# A minibinder on the surface of a viral baseplate hub subunit

The binder covers a broad, mostly helical surface of a viral baseplate hub subunit. Phenylalanines, methionines and isoleucines make much of this surface hydrophobic, while polar and charged side chains lie among them and in nearby loops.

Target sequence: MMESLFSECVNAGAPFSKLPIGVVEEVFIRMRMISIGELMKIRYKCNNQIEEMIDLGDGQEKHQMVPCEQELTLPIPLNNVKCIAQDGFQETFDLPGGYHLKMRQPSFSDATALSDAASVEMMLATFIDCLYDDDGQVWKVENPEEIGITPEEATERRRVKEAFVEWVKDNIESDVIDSITKNFFHKIPRIHYKSSIKCPKCGKEHKIEFNSINEIFI

The binder is a 63-residue minibinder with three helices, each of which meets the target.

Starting binder sequence: MSEKKKKAIKLIKEIDEVFEKIINNDGDDLLELIEEFYDLILEFEERFFFYDRFYDILEGKIN

Folding the sequences together gives this model.
Amino acid sequence: MMESLFSECVNAGAPFSKLPIGVVEEVFIRMRMISIGELMKIRYKCNNQIEEMIDLGDGQEKHQMVPCEQELTLPIPLNNVKCIAQDGFQETFDLPGGYHLKMRQPSFSDATALSDAASVEMMLATFIDCLYDDDGQVWKVENPEEIGITPEEATERRRVKEAFVEWVKDNIESDVIDSITKNFFHKIPRIHYKSSIKCPKCGKEHKIEFNSINEIFI
Amino acid sequence: MSEKKKKAIKLIKEIDEVFEKIINNDGDDLLELIEEFYDLILEFEERFFFYDRFYDILEGKIN
């Protein structure tokens, strides 16, 4: 899966800054594998409490709870860290009047626009691909700060984006906003990994899960 | 355009250029390119907190 996604980026010739964020995370995993190998190891101590018997003398014993503190090493085969879309992930949303919104996944190209997003309408305008109607007319909303465009193109894109922001204020209700939040933003494909290890000293099962590369790369 | 945005654009261009060299690489400098790419990504995150901002948005900070 990861090799296929990396190969698709190479074949399409897409710049890194245009890749969807989940694909970016897989690229980071691939780069990590080249640098340190396919197996990453995380070390931590068992946090279980275990019973120890202390001989007090005189035939008396005391039961006391002490930390296990067994050192554990969890091997993470990086090939198994995968980008996962959740059930119900939705990129197209129906609006009244026969209009439809198609959303676009975030990429590094959005970094400069994110600093200007002061309202929910601007956030929608930032992550929309297009608006279209039942007759097949399409209104694209493109990033006016995209690298490599002319000043004239940037000006036109800004005009279109601002016009779309005004349209959203008049035409999109909170239930549509809630639906986009729940079924698009919360469900965008991201890396996911979980595993477990059993402490060899006390037998406690430790479950490890992560949904972000920050601990690995950033 | 602000100075902060100009620096972000410049850094993104450098990241894209190094990435292109990595995917077209057939030589012995691949690890050096990967280290350069990684350093650029870390610099970008340090300056702009890009991943923190995206993760906030993905968690529904649109309201």

All structures and effects on binding described here are computed predictions, and none is a laboratory measurement. Each candidate is made from the best design so far and compared with it, and edits are always to the binder.

## Aromatic contacts on binder helices 3 and 2

The first candidate makes F50→L and E59→Y in helix 3. Binder F50 rests against target F108, A111 and L114, and the backbone of binder E59 hydrogen-bonds to target H186. The pair is predicted to be damaging, so the starting design stays. The leucine reaches only target F108, the tyrosine merely grazes H186, and binder K5 loses its salt bridge to target D116. The lost polar contacts may contribute, but the effects of the two edits cannot be separated.

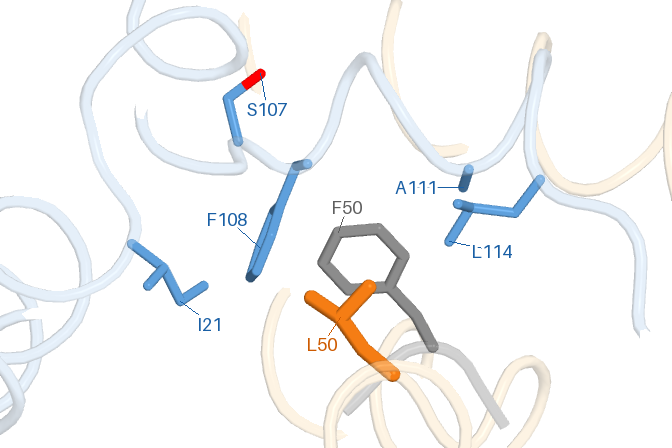
F50→L beside target I21, S107, F108, A111 and L114, with the old side chain in gray, the new one in orange and target residues in blue. Dashes in these pictures mark polar contacts in a single prediction; some don't hold up in repeat predictions, and the text doesn't count them.

Next comes Y38→L in helix 2, where the tyrosine lies against target F217. This edit is predicted to stabilize the complex and is carried forward. The leucine settles against target F28, M31 and R32, although binder F19 loses contact with M31 and binder I34 with target I34. A compact, nonpolar side chain probably fits the face of this target helix better than the longer tyrosine with its polar hydroxyl.

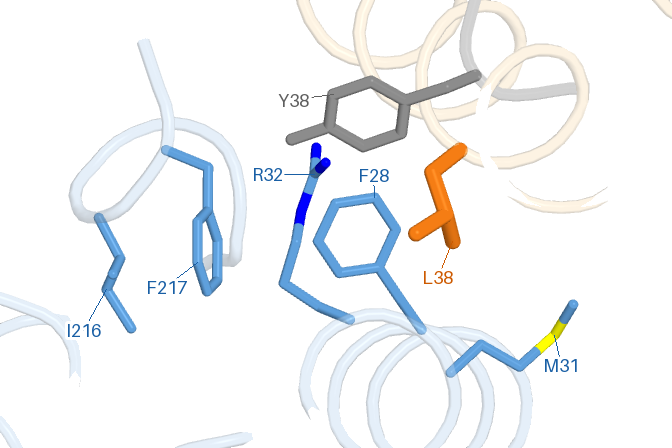
Y38→L with target F28, M31, R32, I216 and F217.

## Binder helix 1 and the loop around target I147

One candidate combines I9→R and I12→L in helix 1 with E35→Q in helix 2. Both isoleucines touch target I147, binder I9 also meets target T112, and binder E35 hydrogen-bonds to target S35. The combination is predicted to be advantageous, and all three edits join the best design so far. The arginine hydrogen-bonds to the backbone of target E145 while staying against I147. The leucine spans target F108 and I147, and the glutamine only brushes S35 and I36. Anchoring the target loop is a plausible benefit, though no single edit can take the credit.

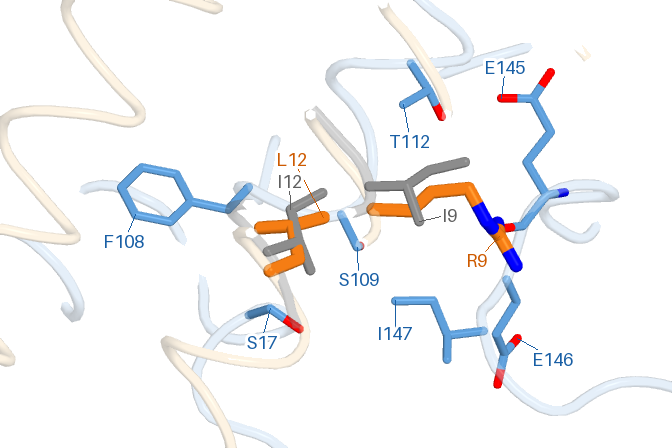
I12→L and I9→R near target F108, T112, E145 and I147.

L12→I restores the starting residue where the leucine touches target F108 and I147. The reversal is predicted to be tolerated, with no clear change, and L12 stays. Isoleucine keeps target I147 but lets go of F108, which suggests that this extra contact is not the main source of the preceding gain.

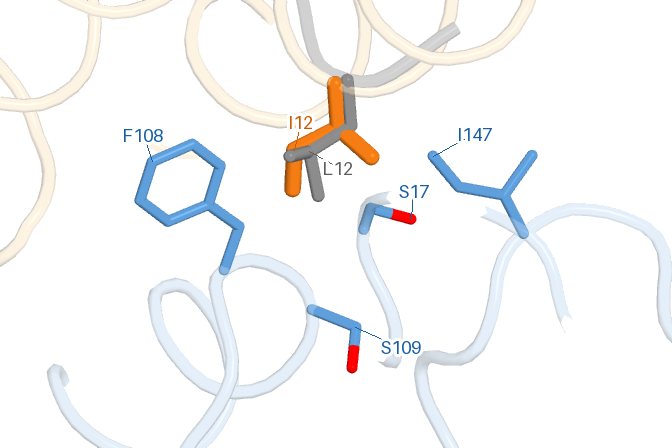
L12→I with target S17, F108, S109 and I147.

## Binder helix 3 and polar contacts on the other helices

F54→M replaces a helix 3 ring that sits among target L114, M123, F127 and F185. The predicted effect is neutral, so the edit is not adopted here. Methionine keeps these neighbors except L114. Its flexible, hydrophobic chain seems an adequate substitute for the ring.

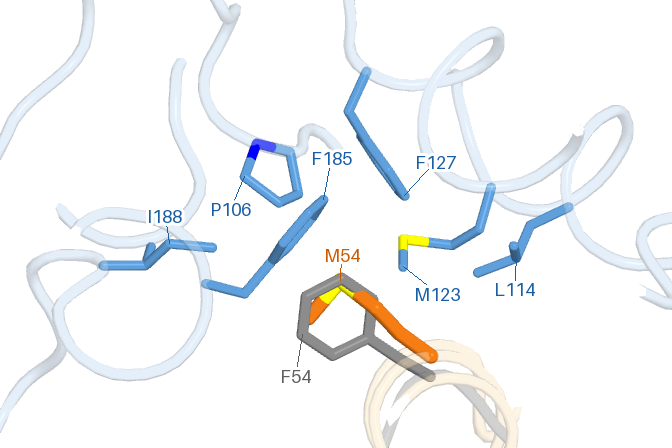
F54→M among target L114, M123, F127 and F185.

The next candidate pairs E45→D with Y55→I. Binder E45, in helix 2, lies against target F108, I213 and N214, hydrogen-bonds to N214 and sits near the like-charged E25. Binder Y55, in helix 3, touches target H186. The edits are predicted to be tolerated without benefit and are left behind. The shorter aspartate retains only the hydrogen bond, and the isoleucine meets target F185. Gains elsewhere, such as binder Y51 reaching target F127, may offset the lost packing.

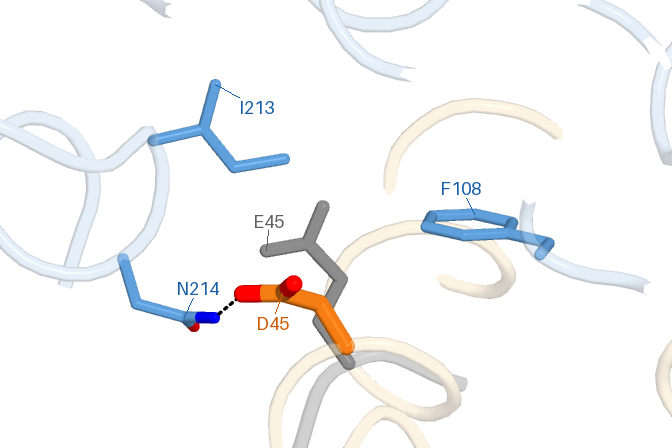
E45→D with target F108, I213 and N214.

In helix 1, R9→K exchanges the arginine that bonds to the backbone of target E145 and leans on I147. Predicted stability is essentially unchanged, and R9 remains. Lysine forms a salt bridge with target E145 and lies along T112 and I147. Either long, positive side chain appears able to engage this loop, each in its own way.

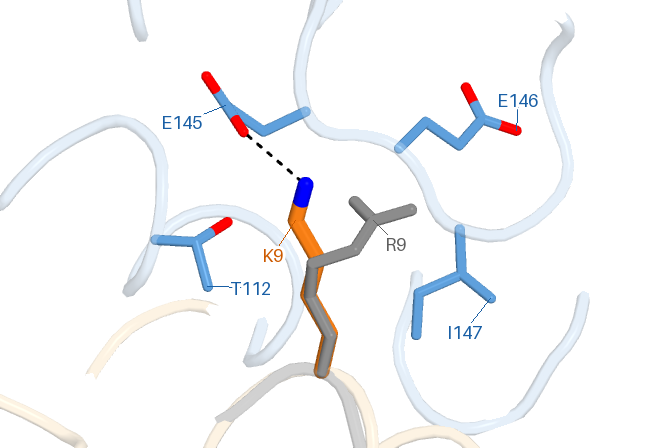
R9→K beside target T112, E145, E146 and I147.

F44→Y and L58→F come together. Binder F44, in helix 2, contacts target F108 and A111, and binder L58, in helix 3, contacts target M123, T181 and F185. This candidate is predicted to destabilize the complex and is dropped. The tyrosine loses target A111, the phenylalanine lies against P106, F127, F185 and I188, and binder E45 comes away from target F108 and I213. The added bulk may shift how the binder sits, or the hydroxyl may suit its nonpolar surroundings poorly.

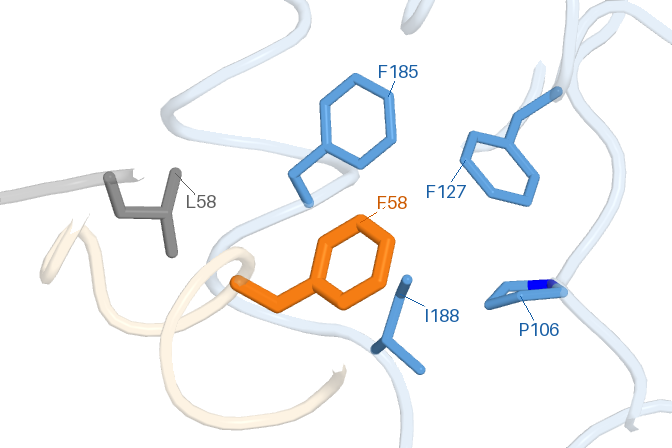
L58→F with target P106, F127, F185 and I188, with the old binder superimposed on the new pose.

## The surface around target F16, F28 and F108

F37→I alters a helix 2 residue whose ring spans target F16 and M31. The edit is predicted to be damaging, so F37 stays. Isoleucine touches only target M31, and binder F19 and I22 both lose contact with that methionine. The shorter side chain probably cannot replace the aromatic contact with target F16.

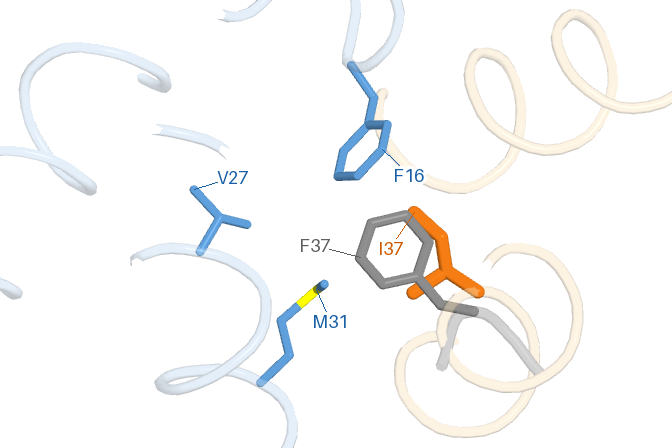
F37→I with target F16, V27 and M31.

F50→D puts a charge in helix 3, where the phenylalanine of the best design so far touches target A111. It is predicted to be tolerated, with no net gain, and is not kept. Aspartate only skims target L114, while binder F49 reaches L114 and binder E45 gains a salt bridge to target R190. The ring seems dispensable in this setting, perhaps because its neighbors compensate. This also cautions against blaming F50→L alone for the first candidate's result.

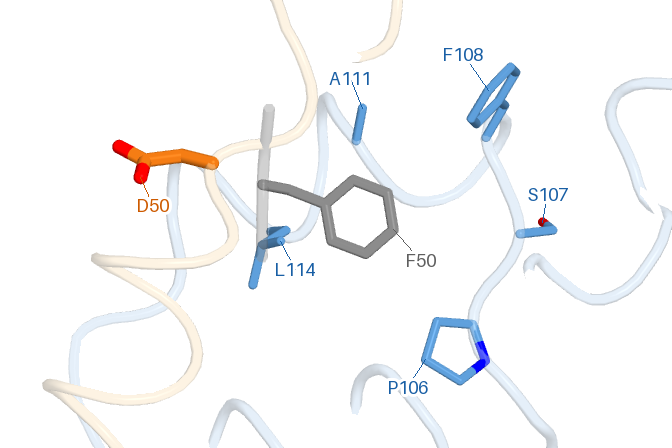
F50→D near target P106, S107, F108, A111 and L114.

Another candidate carries L12→F, L30→V and Y51→V, one in each helix. Binder L12 touches target F108 and I147, binder L30 has no consistent partner on the target, and binder Y51 meets target I21. The set is predicted to be severely damaging and is discarded. The new phenylalanine adds target S17 and S109, binder V30 stays out of contact, and binder V51 touches target I21 and R190. These contacts do not readily explain so large a loss. Crowding at position 12 or poorer packing by the small valines is possible, and binder I57 and L58 do lose target A117 and T181, respectively.

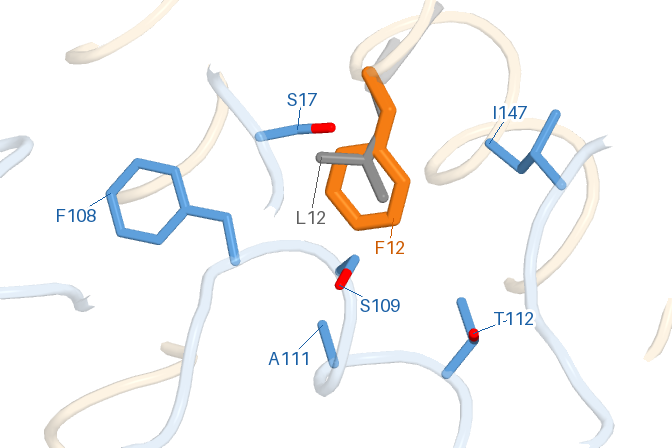
L12→F among target S17, F108, S109 and I147.

F37→L places a different aliphatic residue where the ring meets target F16 and M31. It is predicted to destabilize the complex, and F37 is retained. Like isoleucine, leucine holds target M31 and misses F16. Since both shapes give the same result, the ring's reach and flat face probably matter more than hydrophobicity alone.

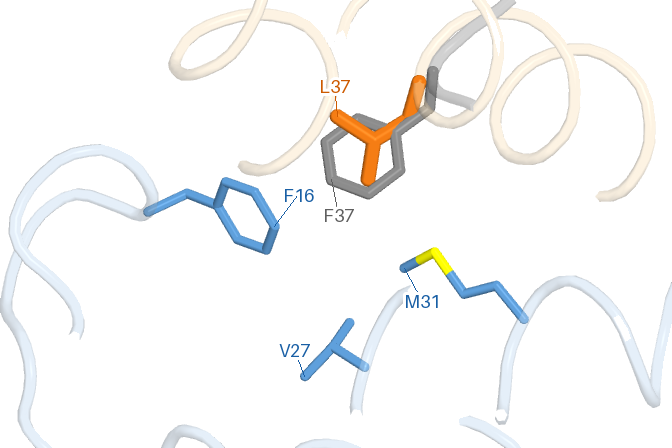
F37→L with target F16, V27 and M31.

Further along helix 2, L42→Y replaces a leucine resting on target F28 and I218. The edit is predicted to make little difference, and L42 stays. Tyrosine keeps only target I218, while binder F50 picks up target I21 and F108. The position appears to have room for a larger residue, with contacts redistributing around it.

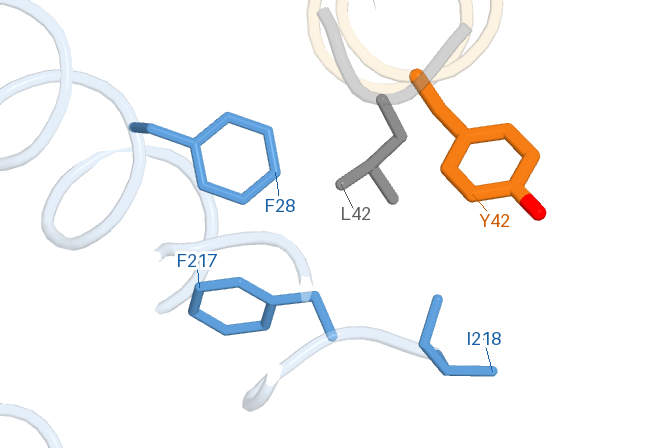
L42→Y with target F28, F217 and I218.

## The patches around target M123 and M31

F49→S is now combined with F54→M. Binder F49, in the loop before helix 3, only grazes target N214, and binder F54 sits among target L114, M123, F127 and F185. The pair is predicted to stabilize the complex, and both edits are carried forward. Serine makes no lasting target contact, and methionine keeps M123, F127 and F185. Because F54→M alone is neutral on the same design, the gain points to F49→S, either by itself or together with the methionine. Direct contacts do not explain it, but a small polar residue may suit the loop and help helix 3 settle.

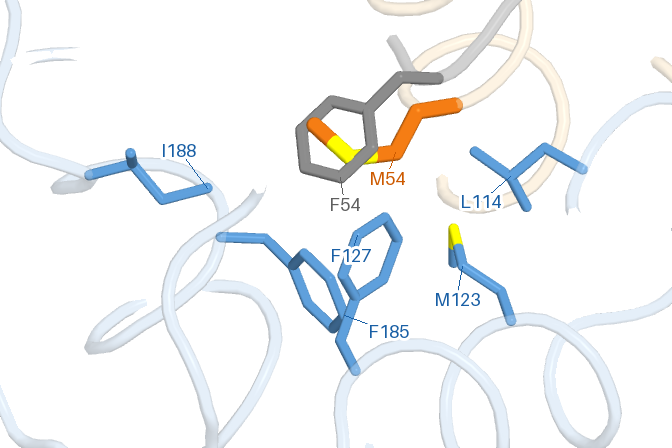
F54→M with target L114, M123, F127, F185 and I188.

K5→Y, E45→S and L58→M edit all three helices. Binder K5 forms salt bridges with target D116 and E145, binder E45 lies against target F108, I213 and N214, and binder L58 touches target M123 and F185. The candidate is predicted to destabilize the complex greatly and is set aside. Tyrosine trades the salt bridges for contact with target T112, and serine hardly reaches the glutamate's partners, although methionine spreads across target V120, M123, L124, T181 and F185. Lost charge pairing and lost packing at position 45 are plausible causes, but neither is isolated.

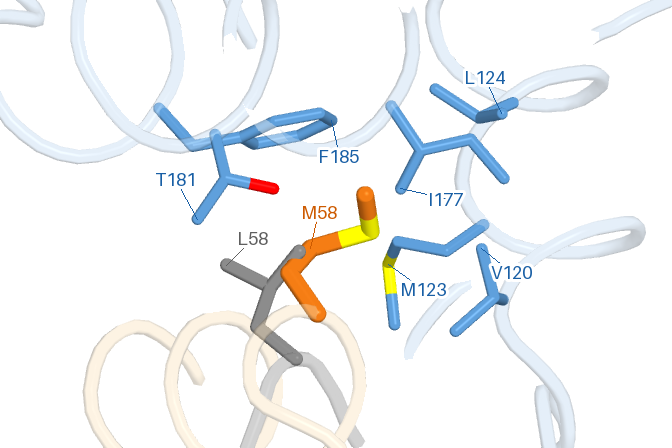
L58→M among target V120, M123, L124, T181 and F185.

I34→F enlarges a helix 2 residue that contacts target M31 and S35. The edit is predicted to be damaging and is not kept. The ring retains both partners and adds the target's own I34, while binder Y51 loses target P106. The local contacts offer no clear explanation, though the extra bulk might disturb the fit elsewhere.

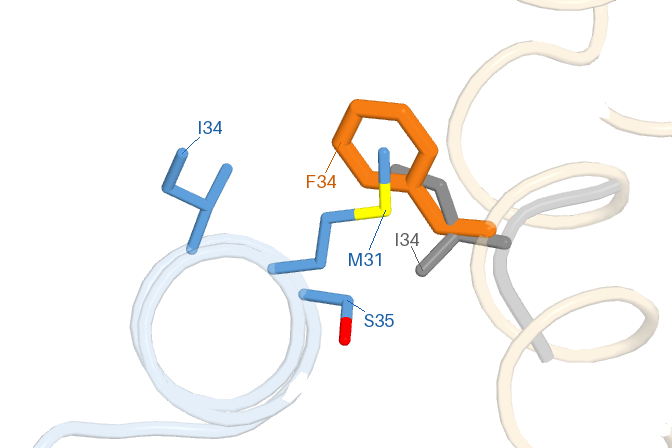
Binder I34→F with target M31, I34 and S35.

## The interface as a whole

The best design overall carries I9→R, I12→L, E35→Q, Y38→L, F49→S and F54→M. It is predicted to form a far more stable complex than the starting design.

Final binder sequence: MSEKKKKARKLLKEIDEVFEKIINNDGDDLLELIQEFLDLILEFEERFSFYDRMYDILEGKIN

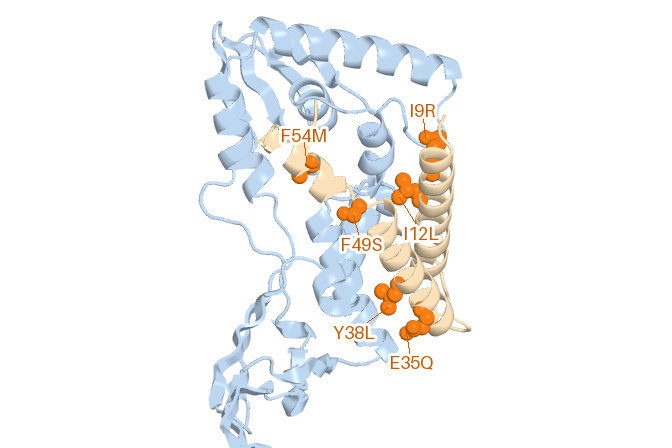
The whole final complex, with the target in pale blue, the binder in pale orange and side chains that differ from the start as orange spheres.

The predictions favor a closely fitted hydrophobic face against target F16, F28 and M31. The clearest preferences are phenylalanine over leucine or isoleucine at binder position 37, leucine over tyrosine at 38, and isoleucine over phenylalanine at 34. Binder I15, F19 and I41 extend this face, and binder D16 hydrogen-bonds to target F16 and S17, although no candidate tests these positions.

On helix 1, the predictions favor positive side chains facing the target's acidic residues, with arginine or lysine at 9 and, less certainly, lysine at 5. Position 12 accepts leucine or isoleucine. Against target M123 and F185, the favored design places methionine at binder position 54, where phenylalanine also serves, and leucine at 58. A small polar residue appears to suit loop position 49, while positions 42 and 50 allow some latitude.

The predictions argue against removing the ring at 37 or adding one at 34. On the weaker evidence of combined edits, they also discourage rings at 12 and 58, tyrosine at 5, 44 and 59, serine at 45 and valine at 51. Across this surface, they favor a side chain that fits its site over one that simply touches more of the target.